Biochemist: The target is a bacterial integron gene cassette protein, with this sequence: MAKLINSLHDWKSASFTQTLKNEISSLESGTVPLDKGISQGGYVDDSNLATTVLHVADDERAIHARVGIFFTEIVGSCGCGAEPMPQNAYCEILISIDKTSAEAEFEVIPD

The starting antibody Fv is: VH: EVQLVQSGAEVKKPGASVKVSCKASGYDTDDLLIHWVRQAPGQGLEWIGYINAEAGFATYRRKFQGRVTMTADTSTSTVYMELSSLRSEDTAVYYCARSDFDNDIHFGLSYWGQGTLVTVSS VL: DVQVTQSPSSLSASVGDRVTITCRSSQSRPQSSQKINLSWYLHKPGKAPQLLIYEESKRASGVPDRFSGSGSGTDFTLTISSLQPEDFATYYCQQSKRIRPTFGQGTKVEIK

A model of the two together, with the target as the first chain:
């Protein structure tokens, strides 16, 4: 359901990479499926994402961008009353942006 | 004119710690991701770890886990690598390095600091 | 992490020789939506390493045409078509997975 309109607009410009990073950071919480990228059984905190663009290509229908997402995983303690612990987390996502609609699909790339 | 400038040579005794700095300049980017690589005499290049300063994320080669800490000061575009419990085999030239951010969709390390010699001797 | 193995460990050559260095990776070639993050470096004592080749076969800026990279399967090759006096150095391959690089053991190219 998410659209990356600004990224599609900038596709052939020198600013595309920065536009994509900015637009990903502006998406509503939960839009990027980072829950599939957690490694310690915790919860996703996507309030402060950092994005690195790893690869960009296109075909007639879509732009394909592979990005690395740095985020926070909140790991619960053993139930002894301790506070949940924020942990550094990283996953890679393939983003497909439809060239007609700007609709974006997100796929977590497994290890 | 991307540039990485490292702190000067250090001489340390076994068991001590060393902290090497790497100041980045010549670009304006939120994505300050810096690798540390060393070369001991007669040895090859050995990756130690990287820090993404924007994300506050550091990760290390397993061999160094527990002895290395990487930190950053984003206000000065400077990253630091601290190696503790030094041994004679930690004697090496330590480099910081990063990828090119222009058409930067690859992991080739285009920019390297000048290197910092750390000598560990009793 | 990816494991990479270089061969040979060293070689002797004369100016003008064609030199070939190989690197073998433990990682299968990635899917078509991913790039091969295989790079080659030149390193001389007292100087920082210099990137020669990235993404298997692309020359870095300012690198002469005599350097070329290629690969098939998990085997990768750096070729120097006509060795020059400034090319006597140690060469490293490097491959990354999830931004984490692994360097090969190095190949020292010495004057004969």
């Amino acid at each position: 359901m998410a659209k990356l309109i600004n990224s599609l607009h900038d596709w052939k410009s020198a600013s595309f990479t920065q536009t994509l990073k900015n637009e990903i950071s502006s998406l509503e919480s939960g839009t990027v499926p980072l829950d599939k990228g957690i490694s310690q059984g915790g919860y996703v905190d996507d309030s402060n994402l950092a994005t690195t663009v790893l690869h960009v290509a296109d075909d007639e229908r879509a732009i394909h961008a592979r990005v690395g997402i740095f985020f926070t995983e909140i790991v619960g303690s053993c139930g002894c009353g301790a506070e949940p612990m924020p942990q550094n987390a990283y996953c890679e996502i393939l983003i497909s942006i439809d060239k007609t609609s700007a609709e974006a699909e997100f796929e977590v790339i497994p290890d | 004119e991307v540039q990485l400038v490292q702190s000067g040579a250090e001489v340390k005794k076994p068991g001590a710690s060393v902290k090497v700095s790497c100041k980045a300049s010549g670009y304006d980017t939120d994505d300050l991701l810096i690798h540390w690589v060393r070369q001991a005499p007669g040895q090859g290049l050995e990756w130690i770890g990287y820090i993404n300063a924007e994300a506050g994320f550091a990760t290390y080669r397993r061999k160094f886990q527990g002895r290395v800490t990487m930190t950053a000061d984003t206000s000065t575009s400077t990253v630091y690598m601290e190696l503790s419990s030094l041994r004679s085999e930690d004697t090496a030239v330590y480099y910081c390095a990063r990828s090119d951010f222009d058409n930067d969709i690859h992991f080739g390390l285009s920019y390297w600091g000048q290197g910092t010699l750390v000598t560990v001797s009793s | 992490d990816v494991q990479v193995t270089q061969s040979p460990s060293s070689l002797s050559a004369s100016v003008g020789d064609r030199v070939t260095i190989t690197c073998r990776s433990s990682q299968s070639r990635p899917q078509s939506s991913q790039k091969i993050n295989l790079s080659w470096y030149l390193h001389k004592p007292g100087k920082a390493p210099q990137l020669l080749i990235y993404e298997e076969s692309k020359r870095a800026s300012g690198v002469p045409d005599r350097f070329s990279g290629s690969g098939s399967g998990t085997d990768f090759t750096l070729t120097i078509s006509s060795l020059q006096p400034e090319d006597f150095a140690t060469y490293y391959c490097q491959q990354s997975k999830r931004i984490r690089p692994t360097f090969g053991q190095g190949t020292k190219v010495e004057i004969k």

Structural biologist: All the structures and binding effects here are computed, not measured, so they may be mistaken.

Biochemist: Numbering sequentially along each chain, the first trial is VL Q31T. What happens?

Structural biologist: The ranking is essentially unchanged. Neither glutamine nor the shorter threonine makes lasting contact with the target from this spot in CDR-L1, so the starting design stays.

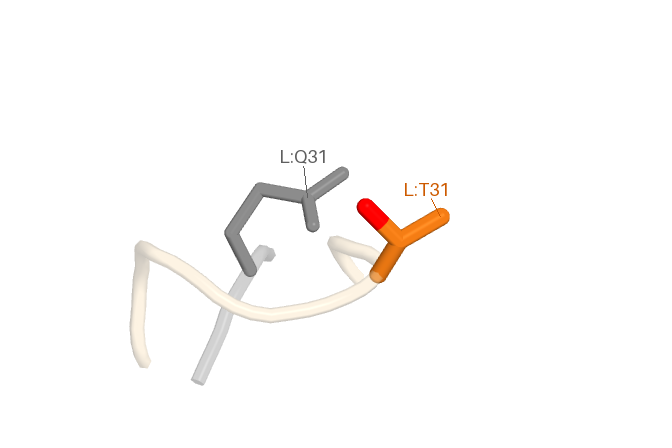
VL Q31T, with the old side chain gray and the new one orange; target residues, blue in other close-ups, are too distant to appear. Each close-up shows one of several predicted models, with close polar atoms joined by dashes; some don't hold up in repeat predictions, and the text doesn't count them.

Biochemist: What about VH A55I together with VL I99G?

Structural biologist: That ranks far lower. In CDR-H2, the alanine touches only target F70, while isoleucine also reaches N48, L49 and A50, with a backbone hydrogen bond to N48. In CDR-L3, however, VL I99 rests against target L54 and Y90, and glycine only grazes Y90. The antibody shifts, trading several other contacts. Losing that hydrophobic side chain may be the cause, but this pair cannot separate the mutations.

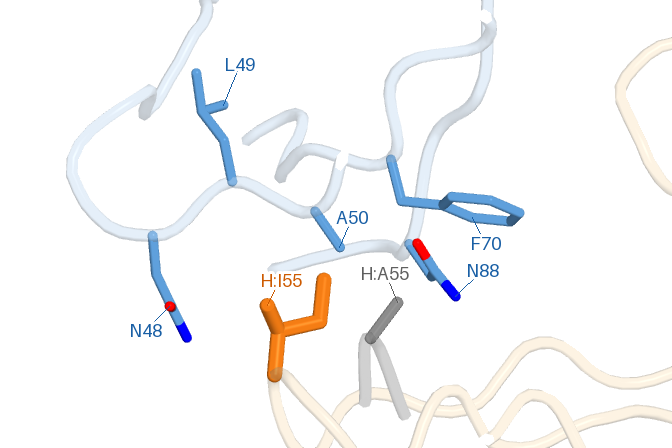
VH A55I beside target N48, L49, A50, F70 and N88.

Biochemist: How does VL S33L fare?

Structural biologist: It ranks about level and is not kept. This CDR-L1 serine has no stable target contact, and leucine only brushes target R66. VL K97 also comes against target D111, without evident benefit.

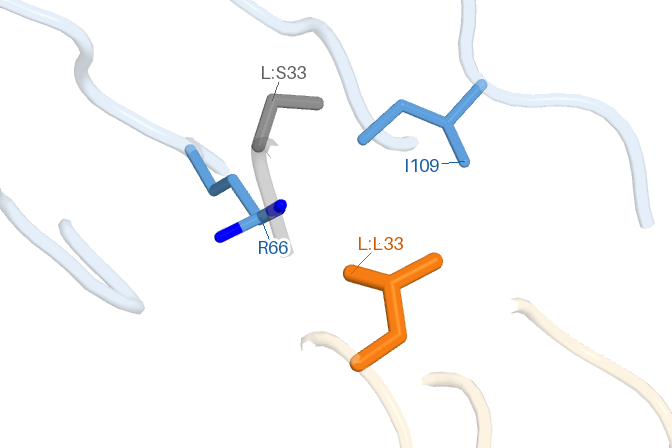
VL S33L near target R66 and I109, with the old binder overlaid on the new pose.

Biochemist: And VH N52D combined with VL I99G?

Structural biologist: The predicted effect is strongly negative. Originally, VH N52 in CDR-H2 lies against target F70, and VL I99 against target L54 and Y90. The variant cannot be placed reliably, so its contacts are unknown. Putting a charge beside an aromatic ring and removing a hydrophobic side chain could each be costly.

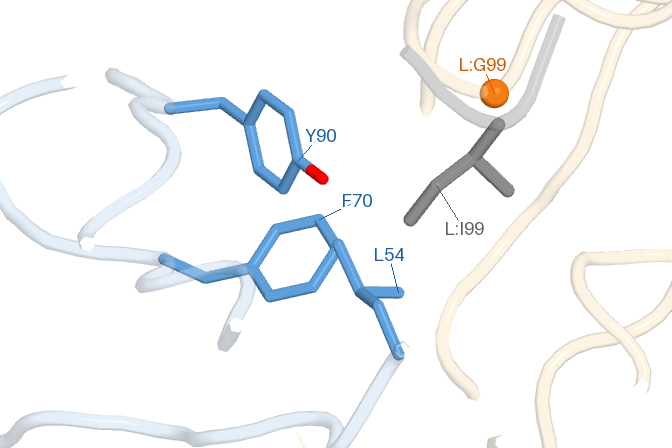
VL I99G near target L54, F70 and Y90, with the variant overlaid on the earlier pose.

Biochemist: What comes of VH F57S with VL S33G?

Structural biologist: It ranks lower. The CDR-H2 phenylalanine lies against target F70, N88 and Y90, whereas serine only skims F70 and N88. VL R98 also loses its hydrogen bond to the target Y90 backbone. VL position 33 has no lasting contact before or after, so I suspect the missing ring, though it is not tested alone here.

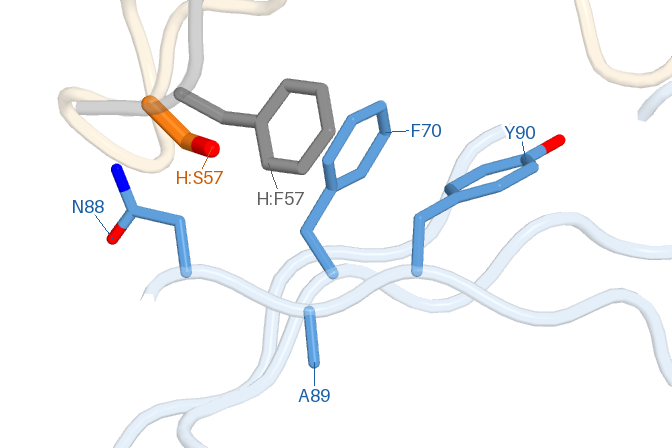
VH F57S beside target F70, N88, A89 and Y90.

Biochemist: Next is VH A55I with VL N37D. How does that compare?

Structural biologist: It ranks higher and becomes the best design so far, so both mutations carry forward. Isoleucine keeps alanine's contact with target F70 and extends to N48, L49 and A50. Elsewhere, VH L33 meets target F70, and VH H106 takes over from VH I105 at the target strand, touching L54 and hydrogen bonding to the V53 backbone. VL position 37, in CDR-L1, has no persistent target contact as either residue. The extra surface covered by isoleucine is a plausible explanation, but the aspartate could help indirectly.

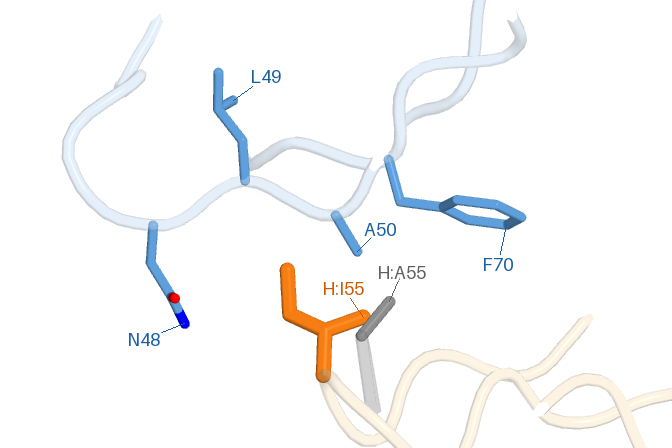
VH A55I beside target N48, L49, A50 and F70.

Biochemist: On that background, what does VL I99G do alone?

Structural biologist: It ranks far below the best design so far. Isoleucine contacts target L54 and Y90, and with glycine no dependable placement emerges. Glycine probably leaves a gap at this hydrophobic patch and may loosen CDR-L3. That could also account for much of the drop in both earlier pairs containing it.

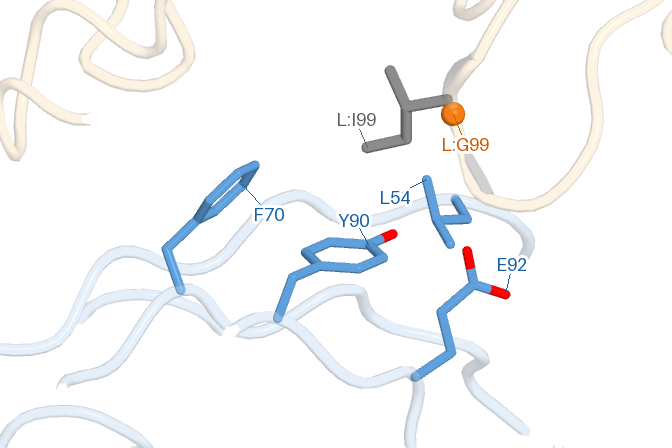
VL I99G near target L54, F70, Y90 and E92, with the variant overlaid on the earlier pose.

Biochemist: Suppose VH H106F accompanies VL I99G?

Structural biologist: The predicted effect is again strongly negative. The CDR-H3 histidine touches target L54 and hydrogen bonds to the backbone of V53 and L54. Phenylalanine lies along target T52, V53 and L54, but its ring cannot make those bonds. The glycine hardly reaches target Y90, the antibody shifts, and VH N52 and F57 lose contact with target F70. The new ring does not make up for the glycine, though its own effect remains unknown.

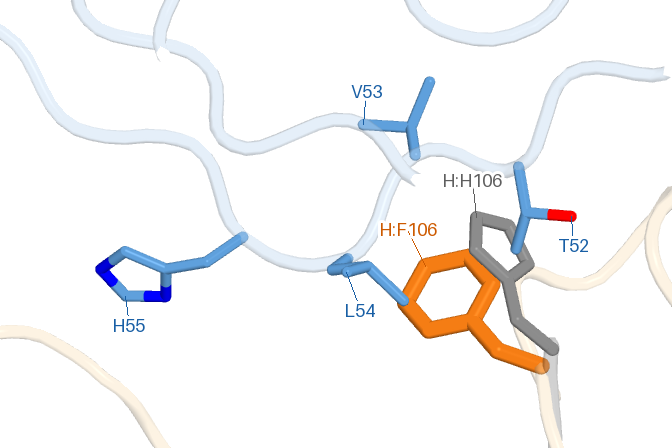
VH H106F beside target T52, V53, L54 and H55, with the old binder overlaid on the new pose.

Biochemist: Where does VH F57L plus VL S33R land?

Structural biologist: It ranks lower. In the best design so far, VH F57 contacts target F70, F71 and N88, while leucine meets T72 and N88, leaving the aromatic residues. The arginine adds a salt bridge to target E107 and a backbone hydrogen bond to R66, and VH T59 bonds to target N88. Meanwhile VH H106, VL I99 and VL K35 lose their links to target V53, L54 and H55, respectively. The new polar contacts seem not to repay the losses, though either mutation could be responsible.

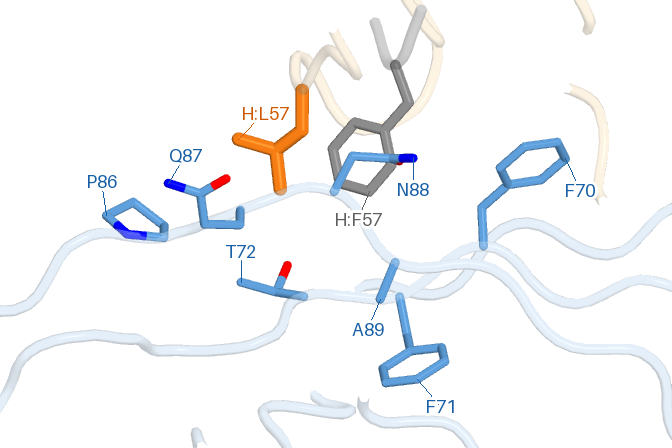
VH F57L among target residues including F70, F71, T72 and N88.

Biochemist: What about VH F101I and VL S33T?

Structural biologist: The predicted effect is neutral, and neither is kept. The CDR-H3 phenylalanine touches target T52, a contact that isoleucine loses. Threonine just brushes target H55, where serine had no regular partner. That ring's contact with T52 looks dispensable, unless the two effects cancel.

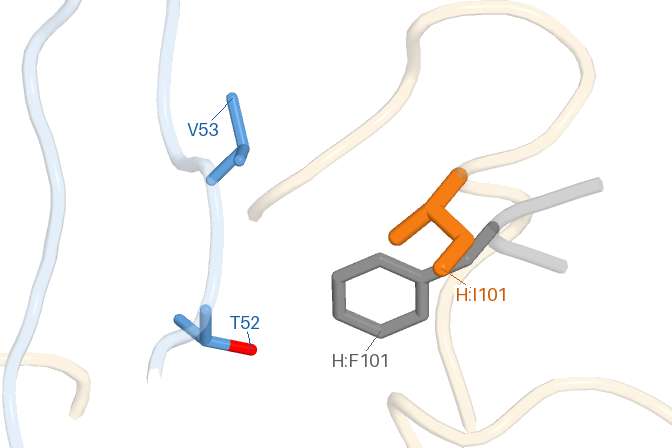
VH F101I near target T52 and V53.

Biochemist: And VH F57I by itself?

Structural biologist: This trial ranks far lower. Isoleucine retains contact with target F70 and N88 but loses F71, a modest difference that does not fully explain such a large drop. Taken with serine and leucine, it suggests that this site prefers a flat ring, and that hydrophobicity alone is insufficient.

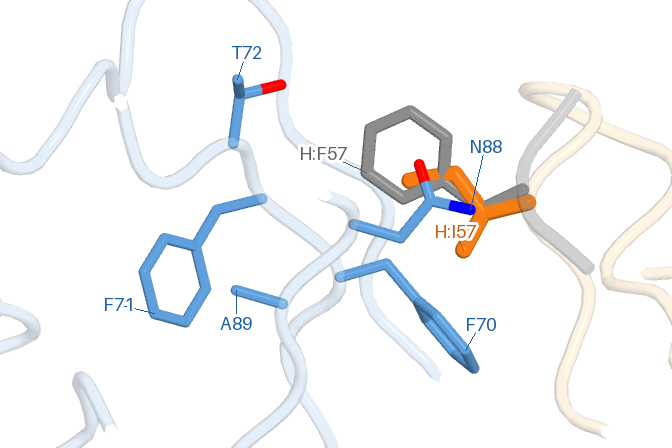
VH F57I beside target F70, F71, T72, N88 and A89.

Biochemist: What does VL R98H do?

Structural biologist: Its predicted effect is negative. This CDR-L3 arginine lies against target Y90 and D111 and forms a salt bridge with D111. Histidine touches both, plus target E92, but offers a hydrogen bond in place of the salt bridge. VH E54 also loses target A50, and VH H106 its bond to the target V53 backbone. A long, positive side chain probably suits the aspartate better than a shorter, mostly neutral one.

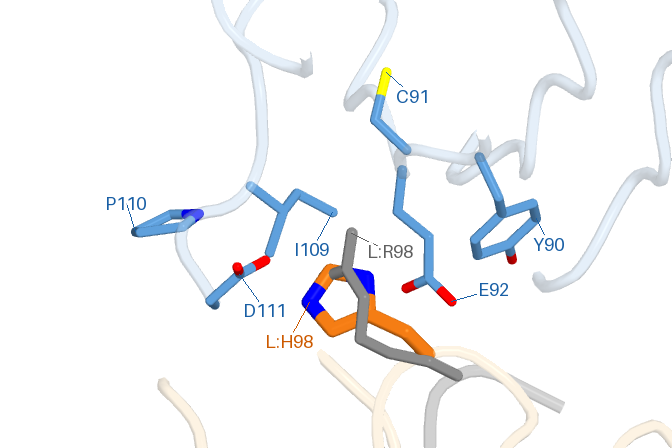
VL R98H among target residues including Y90, E92 and D111.

Biochemist: How about VH I55L?

Structural biologist: Leucine ranks lower. It still meets target L49, A50 and F70, but gives up isoleucine's contact with N48. Since the two side chains are the same size, the position of the branch seems to matter for fitting against this part of the target.

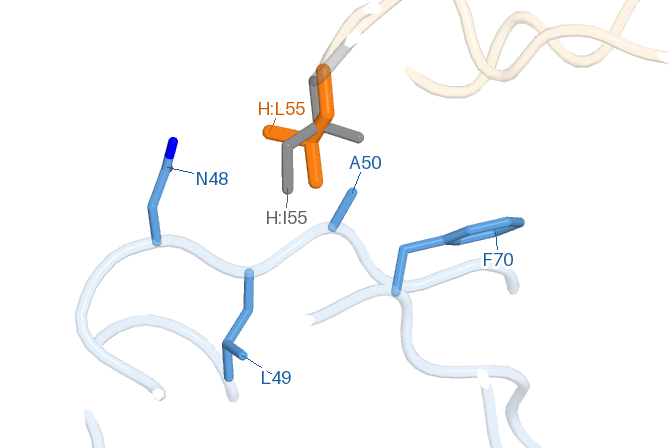
VH I55L beside target N48, L49, A50 and F70.

Biochemist: What happens with VH F57H?

Structural biologist: The predicted effect is positive, making this the best design so far. Histidine preserves phenylalanine's contacts with target F70, F71 and N88 and adds a hydrogen bond to N88. It appears to supply the flat ring that serine, leucine and isoleucine lack, along with a nitrogen suited to the polar asparagine. The mutation carries forward.

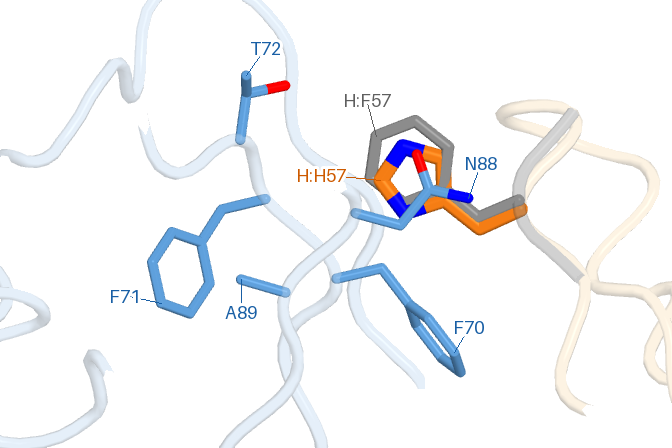
VH F57H beside target F70, F71, T72, N88 and A89.

Biochemist: And VH D30Y together with VH N52L?

Structural biologist: The pair ranks lower. In CDR-H1, aspartate grazes target Q18 and K21, and tyrosine only K21. Leucine touches target F70 just as asparagine does, but VH E54 loses target A50 and VH I55 loses target L49. Leucine may disturb the seating of CDR-H2, although the tyrosine's share cannot be separated.

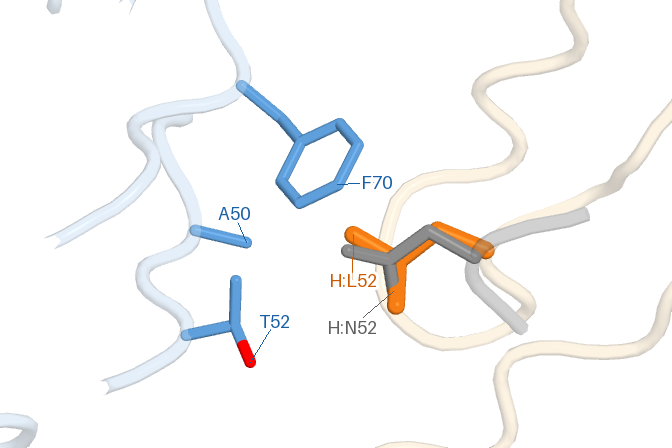
VH N52L beside target A50, T52 and F70.

Biochemist: How does VH I105N compare?

Structural biologist: It ranks about the same and is not adopted. This CDR-H3 isoleucine touches the target in the starting design but no longer does so consistently, and asparagine only skims target L54. There seems to be little here to lose.

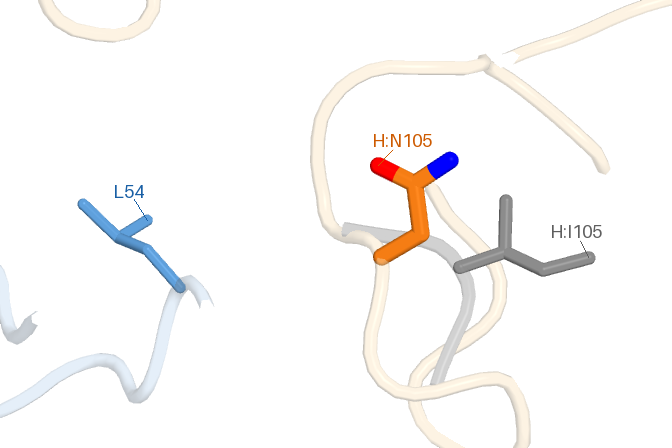
VH I105N near target L54.

Biochemist: Which design is best overall?

Structural biologist: The one carrying VH A55I, VH F57H and VL N37D, which ranks far higher than the start and has a confidently predicted interface. Its sequence is: VH: EVQLVQSGAEVKKPGASVKVSCKASGYDTDDLLIHWVRQAPGQGLEWIGYINAEIGHATYRRKFQGRVTMTADTSTSTVYMELSSLRSEDTAVYYCARSDFDNDIHFGLSYWGQGTLVTVSS VL: DVQVTQSPSSLSASVGDRVTITCRSSQSRPQSSQKIDLSWYLHKPGKAPQLLIYEESKRASGVPDRFSGSGSGTDFTLTISSLQPEDFATYYCQQSKRIRPTFGQGTKVEIK

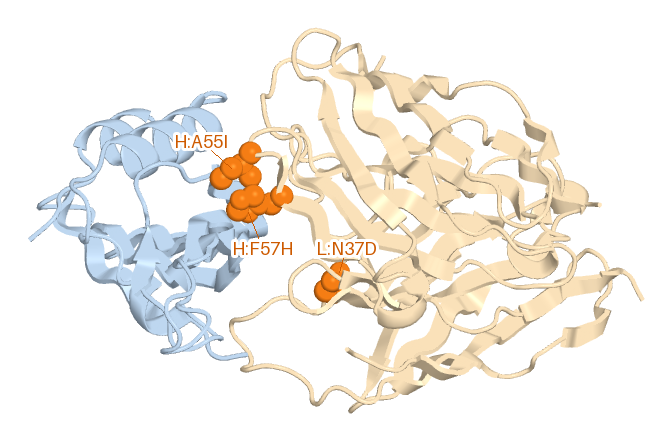
The whole final complex, with the target pale blue, the binder pale orange and the side chains that differ from the start as orange spheres.

Biochemist: So what does this target want from a binder?

Structural biologist: The predictions favor close coverage of target F70, L54 and Y90, with polar partners alongside. Target F70 is surrounded by VH L33, Y50, N52, I55 and H57. At VH 55 they favor isoleucine, reaching the target stretch from N48 to A50, and at VH 57 a flat ring that can hydrogen bond to target N88. VL 99 appears to need a hydrophobic side chain spanning target L54 and Y90, and VL 98 a long, positive one for target D111. VH H106 and F107 also cover target L54, though their individual contributions, like that of VL D37, are untested.

The changes to avoid, according to the predictions, are glycine at VL 99, histidine at VL 98, leucine at VH 55, and small or aliphatic residues at VH 57. Replacing VH N52 is also suspect, but is only tried in pairs. Mutations at loosely engaged positions, such as VL 31, VL 33 and VH 105, show no gain, so the better prospects seem to lie in refining shape and hydrogen bonding where the antibody already sits close to the target.